# Exploring a nanobody interface with a DUF1934 protein

The starting design is a nanobody (VHH) that sits against strands and loops of its target, a DUF1934 domain-containing protein from Erysipelotrichaceae, using all three binding loops (CDRs).

Target: MHQHLYTKESQDLYVGEATYDIYDDYEQISYQELDGAKVTLRVYDDHAQIERVGDVHSILTFKENDDTTNLIKSEYGDMNIDLFTHLYRKSDNQVIIAYDVLQSHEHDGFKITFTMKGDLNEYN

Starting design: EVQLVESGGGLVQPGRSLTLSCAASGFSLSNTIYGWYRQAPGKQRELVAAILNGSTIYADSVKGRFTISRDNAKNSIYLQMNSLRPEDTALYYCAAPGIFRSRKYWGQGTQVTVSS

Predicted starting complex, target first:
Amino acid sequence: MHQHLYTKESQDLYVGEATYDIYDDYEQISYQELDGAKVTLRVYDDHAQIERVGDVHSILTFKENDDTTNLIKSEYGDMNIDLFTHLYRKSDNQVIIAYDVLQSHEHDGFKITFTMKGDLNEYN
Amino acid sequence: EVQLVESGGGLVQPGRSLTLSCAASGFSLSNTIYGWYRQAPGKQRELVAAILNGSTIYADSVKGRFTISRDNAKNSIYLQMNSLRPEDTALYYCAAPGIFRSRKYWGQGTQVTVSS
């Protein structure tokens, strides 16, 4: 099943088709960015996971009010990024994630919004 | 808007050093992987070094000779290239592949030529 997906980071936006799948513990939204990178959003009850396969392979976990250490793999070795998630909300057609990078001295942090339109929201 | 501007290339003799600079704007350095790539004539573009916060990686061909670093105050990424060899001759690009970005940003490149 394909859905229209809107994703927005601080300065980036994706708009396009996405595949929606349901598993025992999570829902999965998958899409390919225009540059060929493959993105998989896994939506659990208490956390989200965003996997991106492009020039590097990242798997980021976002758990509300918690720290995560996240792996970024490349052909020349691995890197890590530590995140703190302020907000994880899911609704009928949205997943919202607000977070900080723990090694950063930047104010406010970042926000990612996934907005889905189409079959997933066929109810009154 | 996102911009990456490289500088510091030039013609140098083997064994000498150069420092490349990449001025970044429109990005937070903390949540973006910055990389130096190079492309020699007739070859594919290859990753030379990358930095995310304090974590670094290097291509095997440059380990021990090149050092990537960043300056948060100047929002800039540097590549210190020591013990340069003719095979390091290439157009060097600064790029931001972005962990959370939907698109990849490239600079225009700066030429490094190592020859006798």

In CDR1, binder Ile33 rests against target Val56 and Met79. CDR2 covers target Tyr76, Met79 and Ile81. In CDR3, binder Ile99 and Phe100 meet a hydrophobic patch around target Leu60, while binder Lys104 forms a salt bridge with target Asp55.

Numbering runs sequentially along each chain, without an antibody scheme. All structures and outcomes here are computed from models of the interface rather than measured.

## Lys104 to His

What does histidine do at this CDR3 position?

Prediction: Predicted affinity decreases. Lysine pairs with target Asp55, and the shorter, mostly neutral histidine probably cannot sustain that salt bridge. The variant has no reliable modelled placement to confirm this.

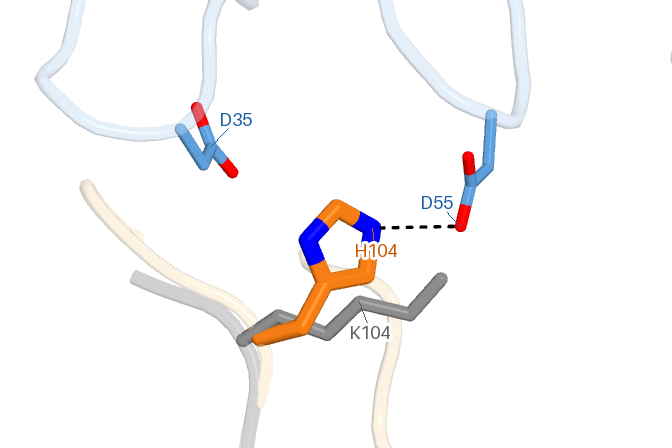
Lys104 to His near target Asp35 and Asp55, with the old side chain gray, the new one orange and target residues blue. The close-ups each come from a single predicted structure, whose polar contacts are dashed; the text goes by what most predictions agree on, which may be fewer bonds.

## Ile51 to Phe and Arg101 to Thr

How do these CDR2 and CDR3 replacements fare together?

Prediction: They are predicted to diminish binding. Binder Ile51 only grazes target Met79, while binder Arg101 lies against target Asp12 and hydrogen-bonds through its backbone to target Arg52. The variant's position is uncertain, and neither replacement can be singled out.

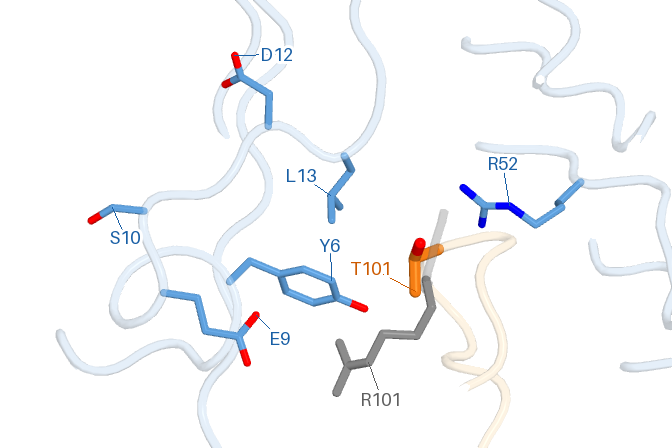
Arg101 to Thr, with target residues including Asp12 and Arg52.

## Asn31 to Thr and Lys104 to His

What if a CDR1 threonine accompanies the histidine?

Prediction: Predicted affinity decreases relative to the start. Binder Asn31 originally touches target Phe110, and binder Lys104 pairs with target Asp55. The new contacts are unresolved, though the histidine is already unfavorable alone.

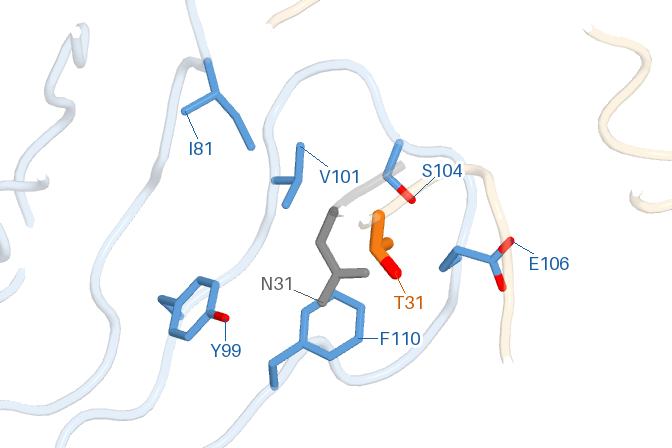
Asn31 to Thr, overlaid on the earlier pose, near target Val101, Ser104 and Phe110.

## Asn53 to Val

Does valine suit this CDR2 position?

Prediction: It is predicted to diminish binding. Asparagine lies against target Gln103, a polar neighbor that may prefer an amide to a branched hydrocarbon. That reading is tentative because the variant cannot be placed dependably.

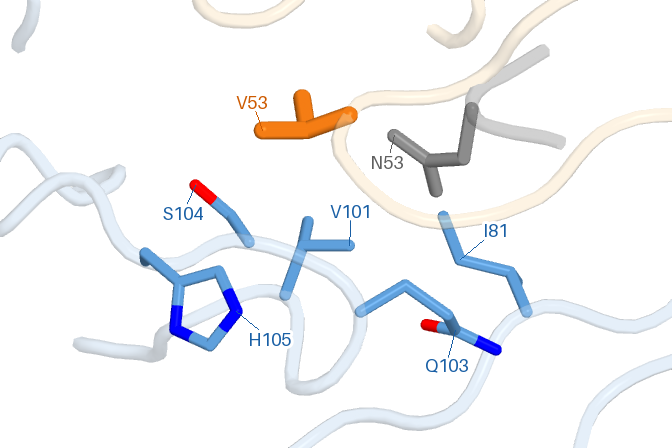
Asn53 to Val near target Val101, Gln103 and Ser104.

## Gly54 to Arg

What follows from adding a long, positive side chain to CDR2?

Prediction: Predicted affinity decreases, leaving the start as the running best. The glycine has no consistent target partner and the arginine variant has no trustworthy pose, so contacts offer no explanation.

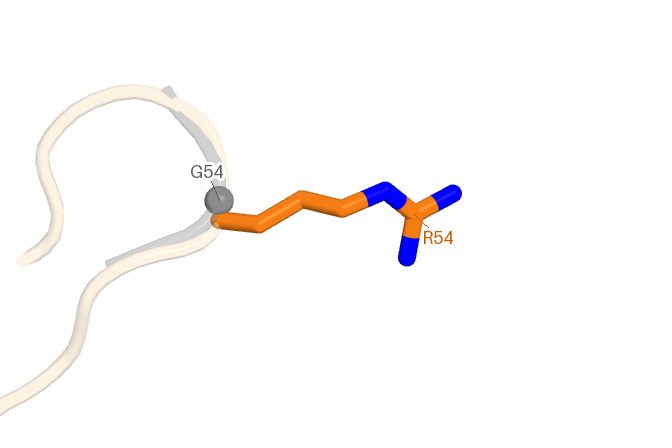
Gly54 to Arg, overlaid on the earlier pose, with no target residue close enough to draw.

## Gly54 to Arg, Ile57 to Asn and Arg101 to Thr

How does that arginine fare alongside further CDR2 and CDR3 replacements?

Prediction: Predicted affinity increases, and all three enter the running best. Binder Arg54 now forms a salt bridge with target Asp82 and touches target Gln103. Where binder Ile57 rested on target Tyr76, Gly77 and Met79, asparagine hydrogen-bonds to the target backbone at Tyr76 and Asp78. Binder Thr101 keeps the backbone bond to target Arg52 but loses target Asp12.

Elsewhere, binder Tyr37 gains hydrogen bonds to target Glu75 and Tyr76. Since the arginine is unfavorable alone, any benefit from it seems to depend on its companions.

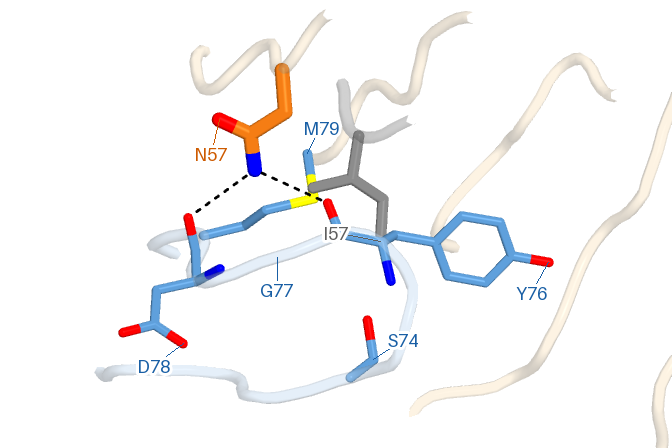
Ile57 to Asn beside target Tyr76, Gly77, Asp78 and Met79.

## Ser55 to Thr

Does an extra methyl group matter here in CDR2?

Prediction: Predicted affinity is essentially unchanged, and serine stays. Both residues touch target Met79 and hydrogen-bond to the backbone of target Asn80, suggesting that their shared hydroxyl is the useful feature.

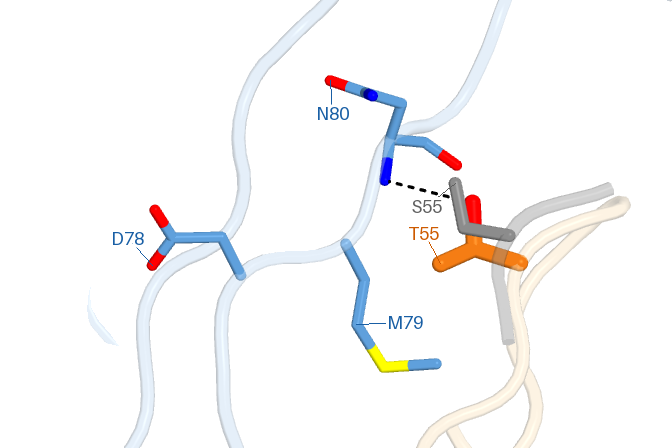
Ser55 to Thr beside target Asp78, Met79 and Asn80.

## Gly26 to Asn and Ser55 to Phe

What about a ring at that position, with asparagine in CDR1?

Prediction: The pair is predicted to diminish binding greatly. Binder Gly26 has no regular target contact, whereas binder Ser55 bonds to the backbone of target Asn80. Phenylalanine lacks the hydroxyl and may crowd this spot, but the variant's placement is unreliable and either replacement could contribute.

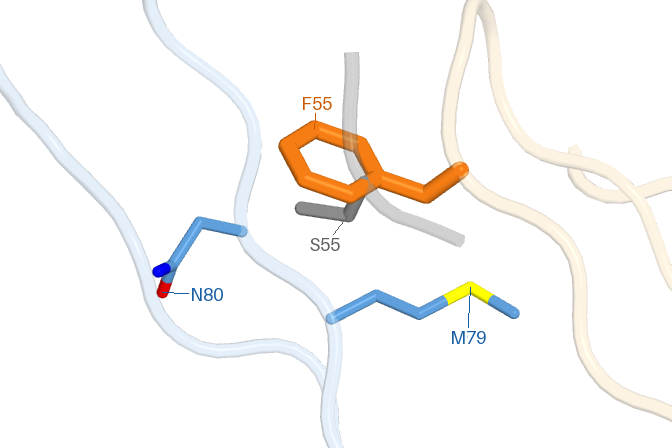
Ser55 to Phe beside target Met79 and Asn80.

## Tyr34 to Phe and Pro97 to Ile

What happens with these hydrophobic replacements in CDR1 and CDR3?

Prediction: Predicted affinity increases sharply, and both are carried forward. Binder Pro97 touches target Tyr76, and isoleucine keeps that contact while also reaching target Val56. Binder position 34 goes from no lasting contact to brushing target Tyr76. Isoleucine plausibly fills the nonpolar space better, although its effect is not isolated.

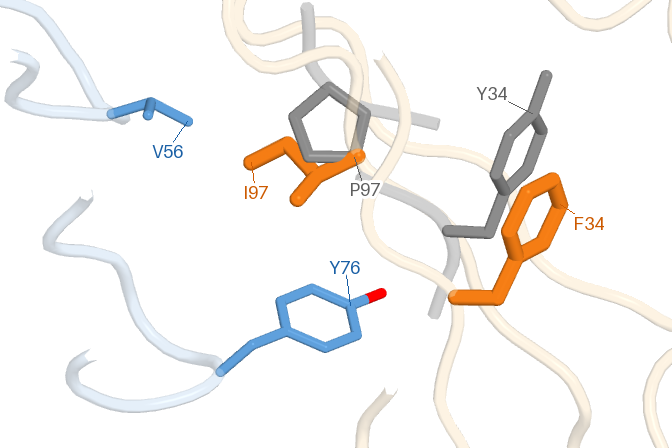
Pro97 to Ile and Tyr34 to Phe, with target Val56 and Tyr76.

## Ile33 to Leu, Ile51 to Phe and Arg54 to Met

How does the design respond to these CDR1 and CDR2 replacements?

Prediction: There is a large decrease in predicted affinity. Binder Leu33 retains target Tyr76 but loses target Met79, which binder position 51 still only skims. Binder Met54 gives up the salt bridge to target Asp82 and the contact with target Gln103. Losing the charge pair is one likely contributor.

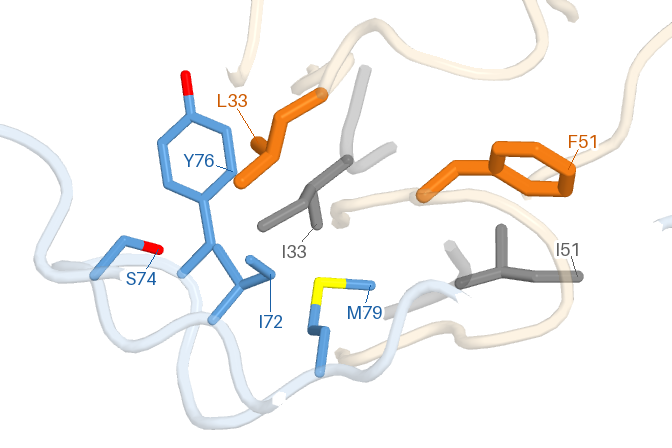
Ile33 to Leu and Ile51 to Phe near target Ile72, Tyr76 and Met79.

## Ser102 to Asp

What does a negative charge do here in CDR3?

Prediction: It is predicted to boost binding and joins the running best. Serine's hydrogen bond to target Arg52 becomes a salt bridge. Aspartate also keeps the bond to the backbone of target Val56 and adds one to that of target Asp55. These gains apparently outweigh repulsion from the latter's nearby negative side chain.

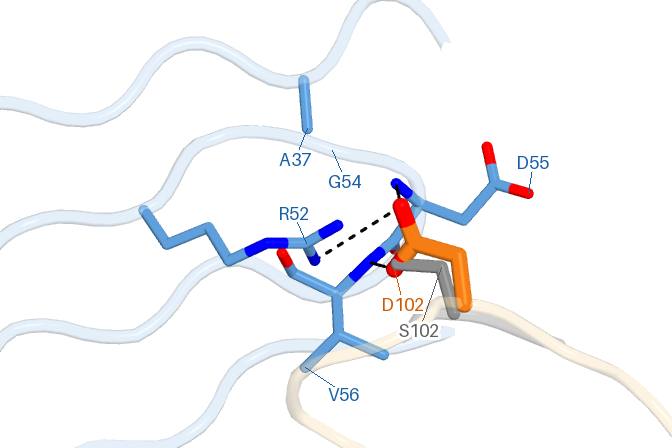
Ser102 to Asp among target Arg52, Gly54, Asp55 and Val56.

## Gly35 to Tyr and Ile99 to Val

What if a CDR1 residue grows while a CDR3 residue shrinks?

Prediction: Predicted affinity decreases. Binder Val99 preserves isoleucine's contacts with target Val56 and Ile72. Binder Tyr35 presses against and hydrogen-bonds to target Tyr76, which glycine scarcely reaches, but binder Ile33, Tyr37 and Ala50 lose their hold on that ring. The added bulk may displace better contacts, though the valine could also matter.

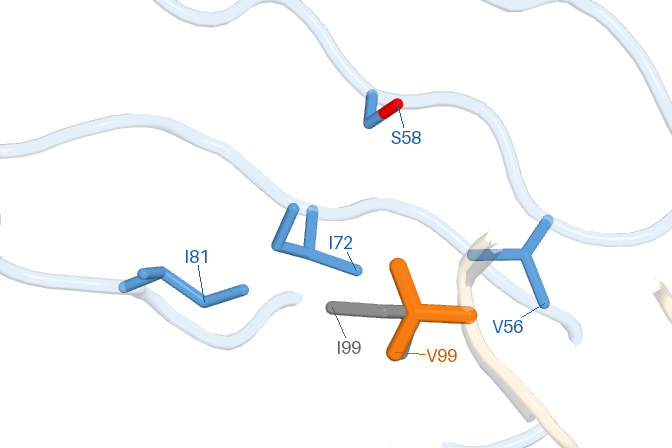
Ile99 to Val near target Val56, Ser58, Ile72 and Ile81.

## Gly35 to Pro

How does proline fare at the same CDR1 position?

Prediction: This variant is predicted to diminish binding. Proline makes fuller contact with target Tyr76, but that residue loses its packing with binder Ala50 and its hydrogen bond to the backbone of binder Ala96. The rigid proline may distort the surrounding fit.

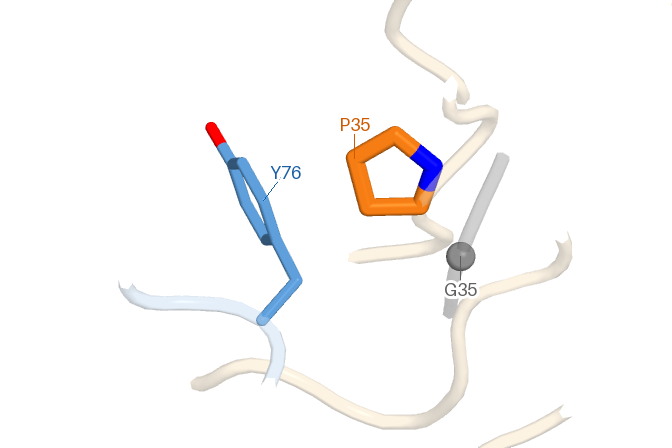
Gly35 to Pro beside target Tyr76.

## Leu52 to Phe and Asp102 to Gln

What comes of a CDR2 ring and a neutral CDR3 amide?

Prediction: Together they decrease predicted affinity. Binder Phe52 adds target Asn80 and Ile81 to leucine's contacts. Binder Gln102 retains the bonds to the target backbone but loses the salt bridge with target Arg52. The extra packing may not repay that loss, though the two effects are not separated.

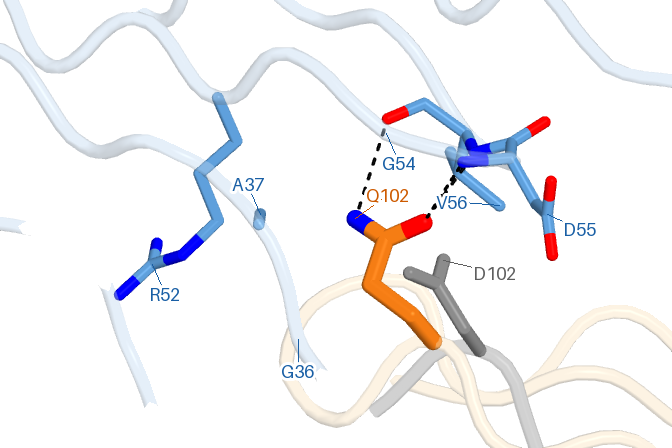
Asp102 to Gln among target Ala37, Arg52, Asp55 and Val56.

## Asn57 to Tyr

Does tyrosine suit this part of CDR2?

Prediction: It is predicted to diminish binding. Asparagine bonds to the backbone of target Tyr76 and rests against target Met79, while tyrosine makes only glancing contact with either. The compact amide seems better shaped for this loop.

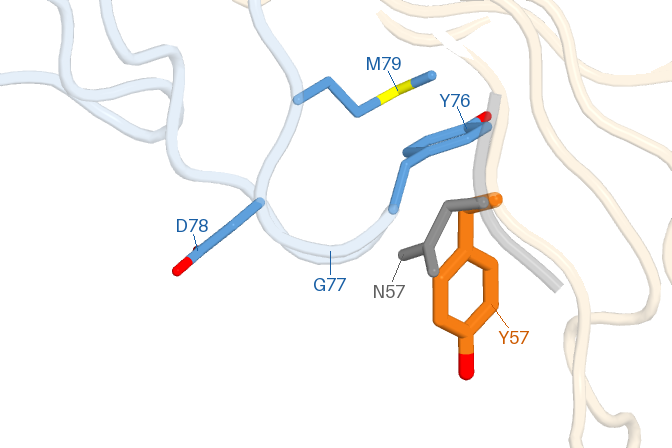
Asn57 to Tyr beside target Tyr76, Gly77, Asp78 and Met79.

## Gly35 to Leu

What does an aliphatic side chain do in place of this CDR1 glycine?

Prediction: Predicted affinity decreases. Leucine gains contact with target Tyr76 as binder Ile33, Tyr37 and Ala50 lose theirs. Tyrosine, proline and leucine all disturb neighboring contacts, suggesting that glycine leaves room the target ring needs.

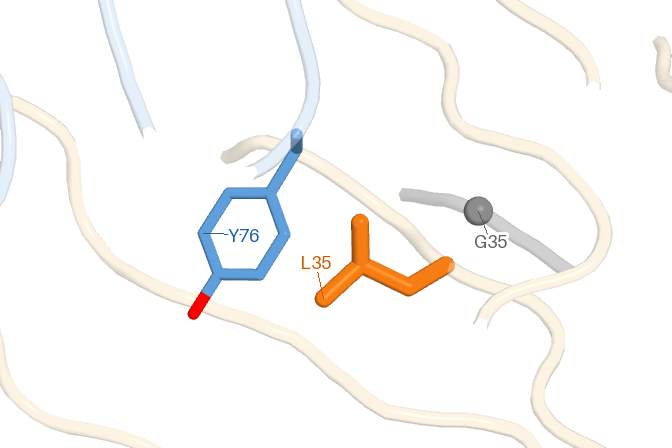
Gly35 to Leu beside target Tyr76.

## Arg54 to Gly, Ile97 to Pro and Gly98 to Ser

What if two starting residues return, alongside a CDR3 serine?

Prediction: Predicted affinity decreases steeply. Binder position 54 loses its contacts, including the salt bridge to target Asp82, and binder Pro97 no longer reaches target Val56. Binder Ser98, like glycine, merely brushes that valine. The two reversals are the likelier causes, although the serine cannot be excluded.

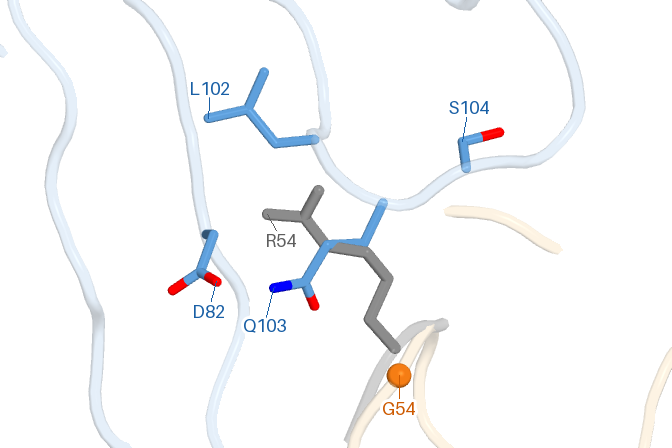
Arg54 to Gly near target Asp82, Gln103 and Ser104.

## What does this target want from a binder?

The overall best design carries Tyr34 to Phe, Gly54 to Arg, Ile57 to Asn, Pro97 to Ile, Arg101 to Thr and Ser102 to Asp. Its predicted affinity is far above that of the start, and its interface is modelled with confidence.

Final design: EVQLVESGGGLVQPGRSLTLSCAASGFSLSNTIFGWYRQAPGKQRELVAAILNRSTNYADSVKGRFTISRDNAKNSIYLQMNSLRPEDTALYYCAAIGIFTDRKYWGQGTQVTVSS

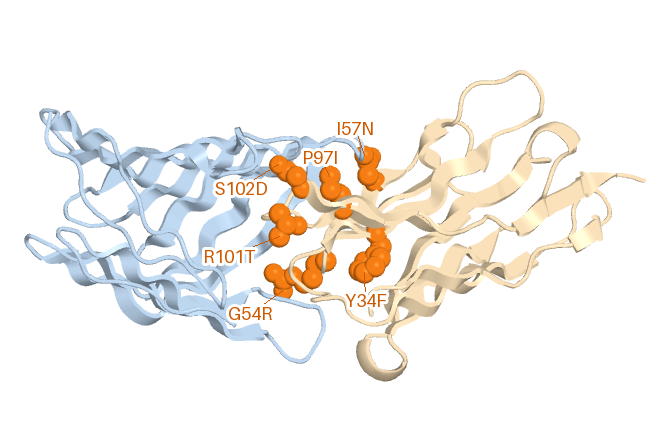
The final complex, with the target pale blue, the binder pale orange and side chains that differ from the start as orange spheres.

The predictions favor a close hydrophobic fit around target Tyr76, Met79, Val56 and Ile72, supplied by binder Ile33, Tyr37, Leu47, Ala50, Leu52, Ile97 and Ile99. Along the target backbone they favor compact hydrogen-bonding residues: serine or threonine at binder position 55 and asparagine at 57.

They also favor complementary charges around this core. Binder Asp102 pairs with target Arg52, binder Lys104 with target Asp55 and Glu75, and binder Arg54, given its accompanying replacements, with target Asp82.

The models argue against neutralizing those binder charges, putting aromatic rings at binder positions 55 or 57, placing valine at 53, or filling the space left by binder Gly35. A new contact can cost more than it gains when it displaces its neighbors.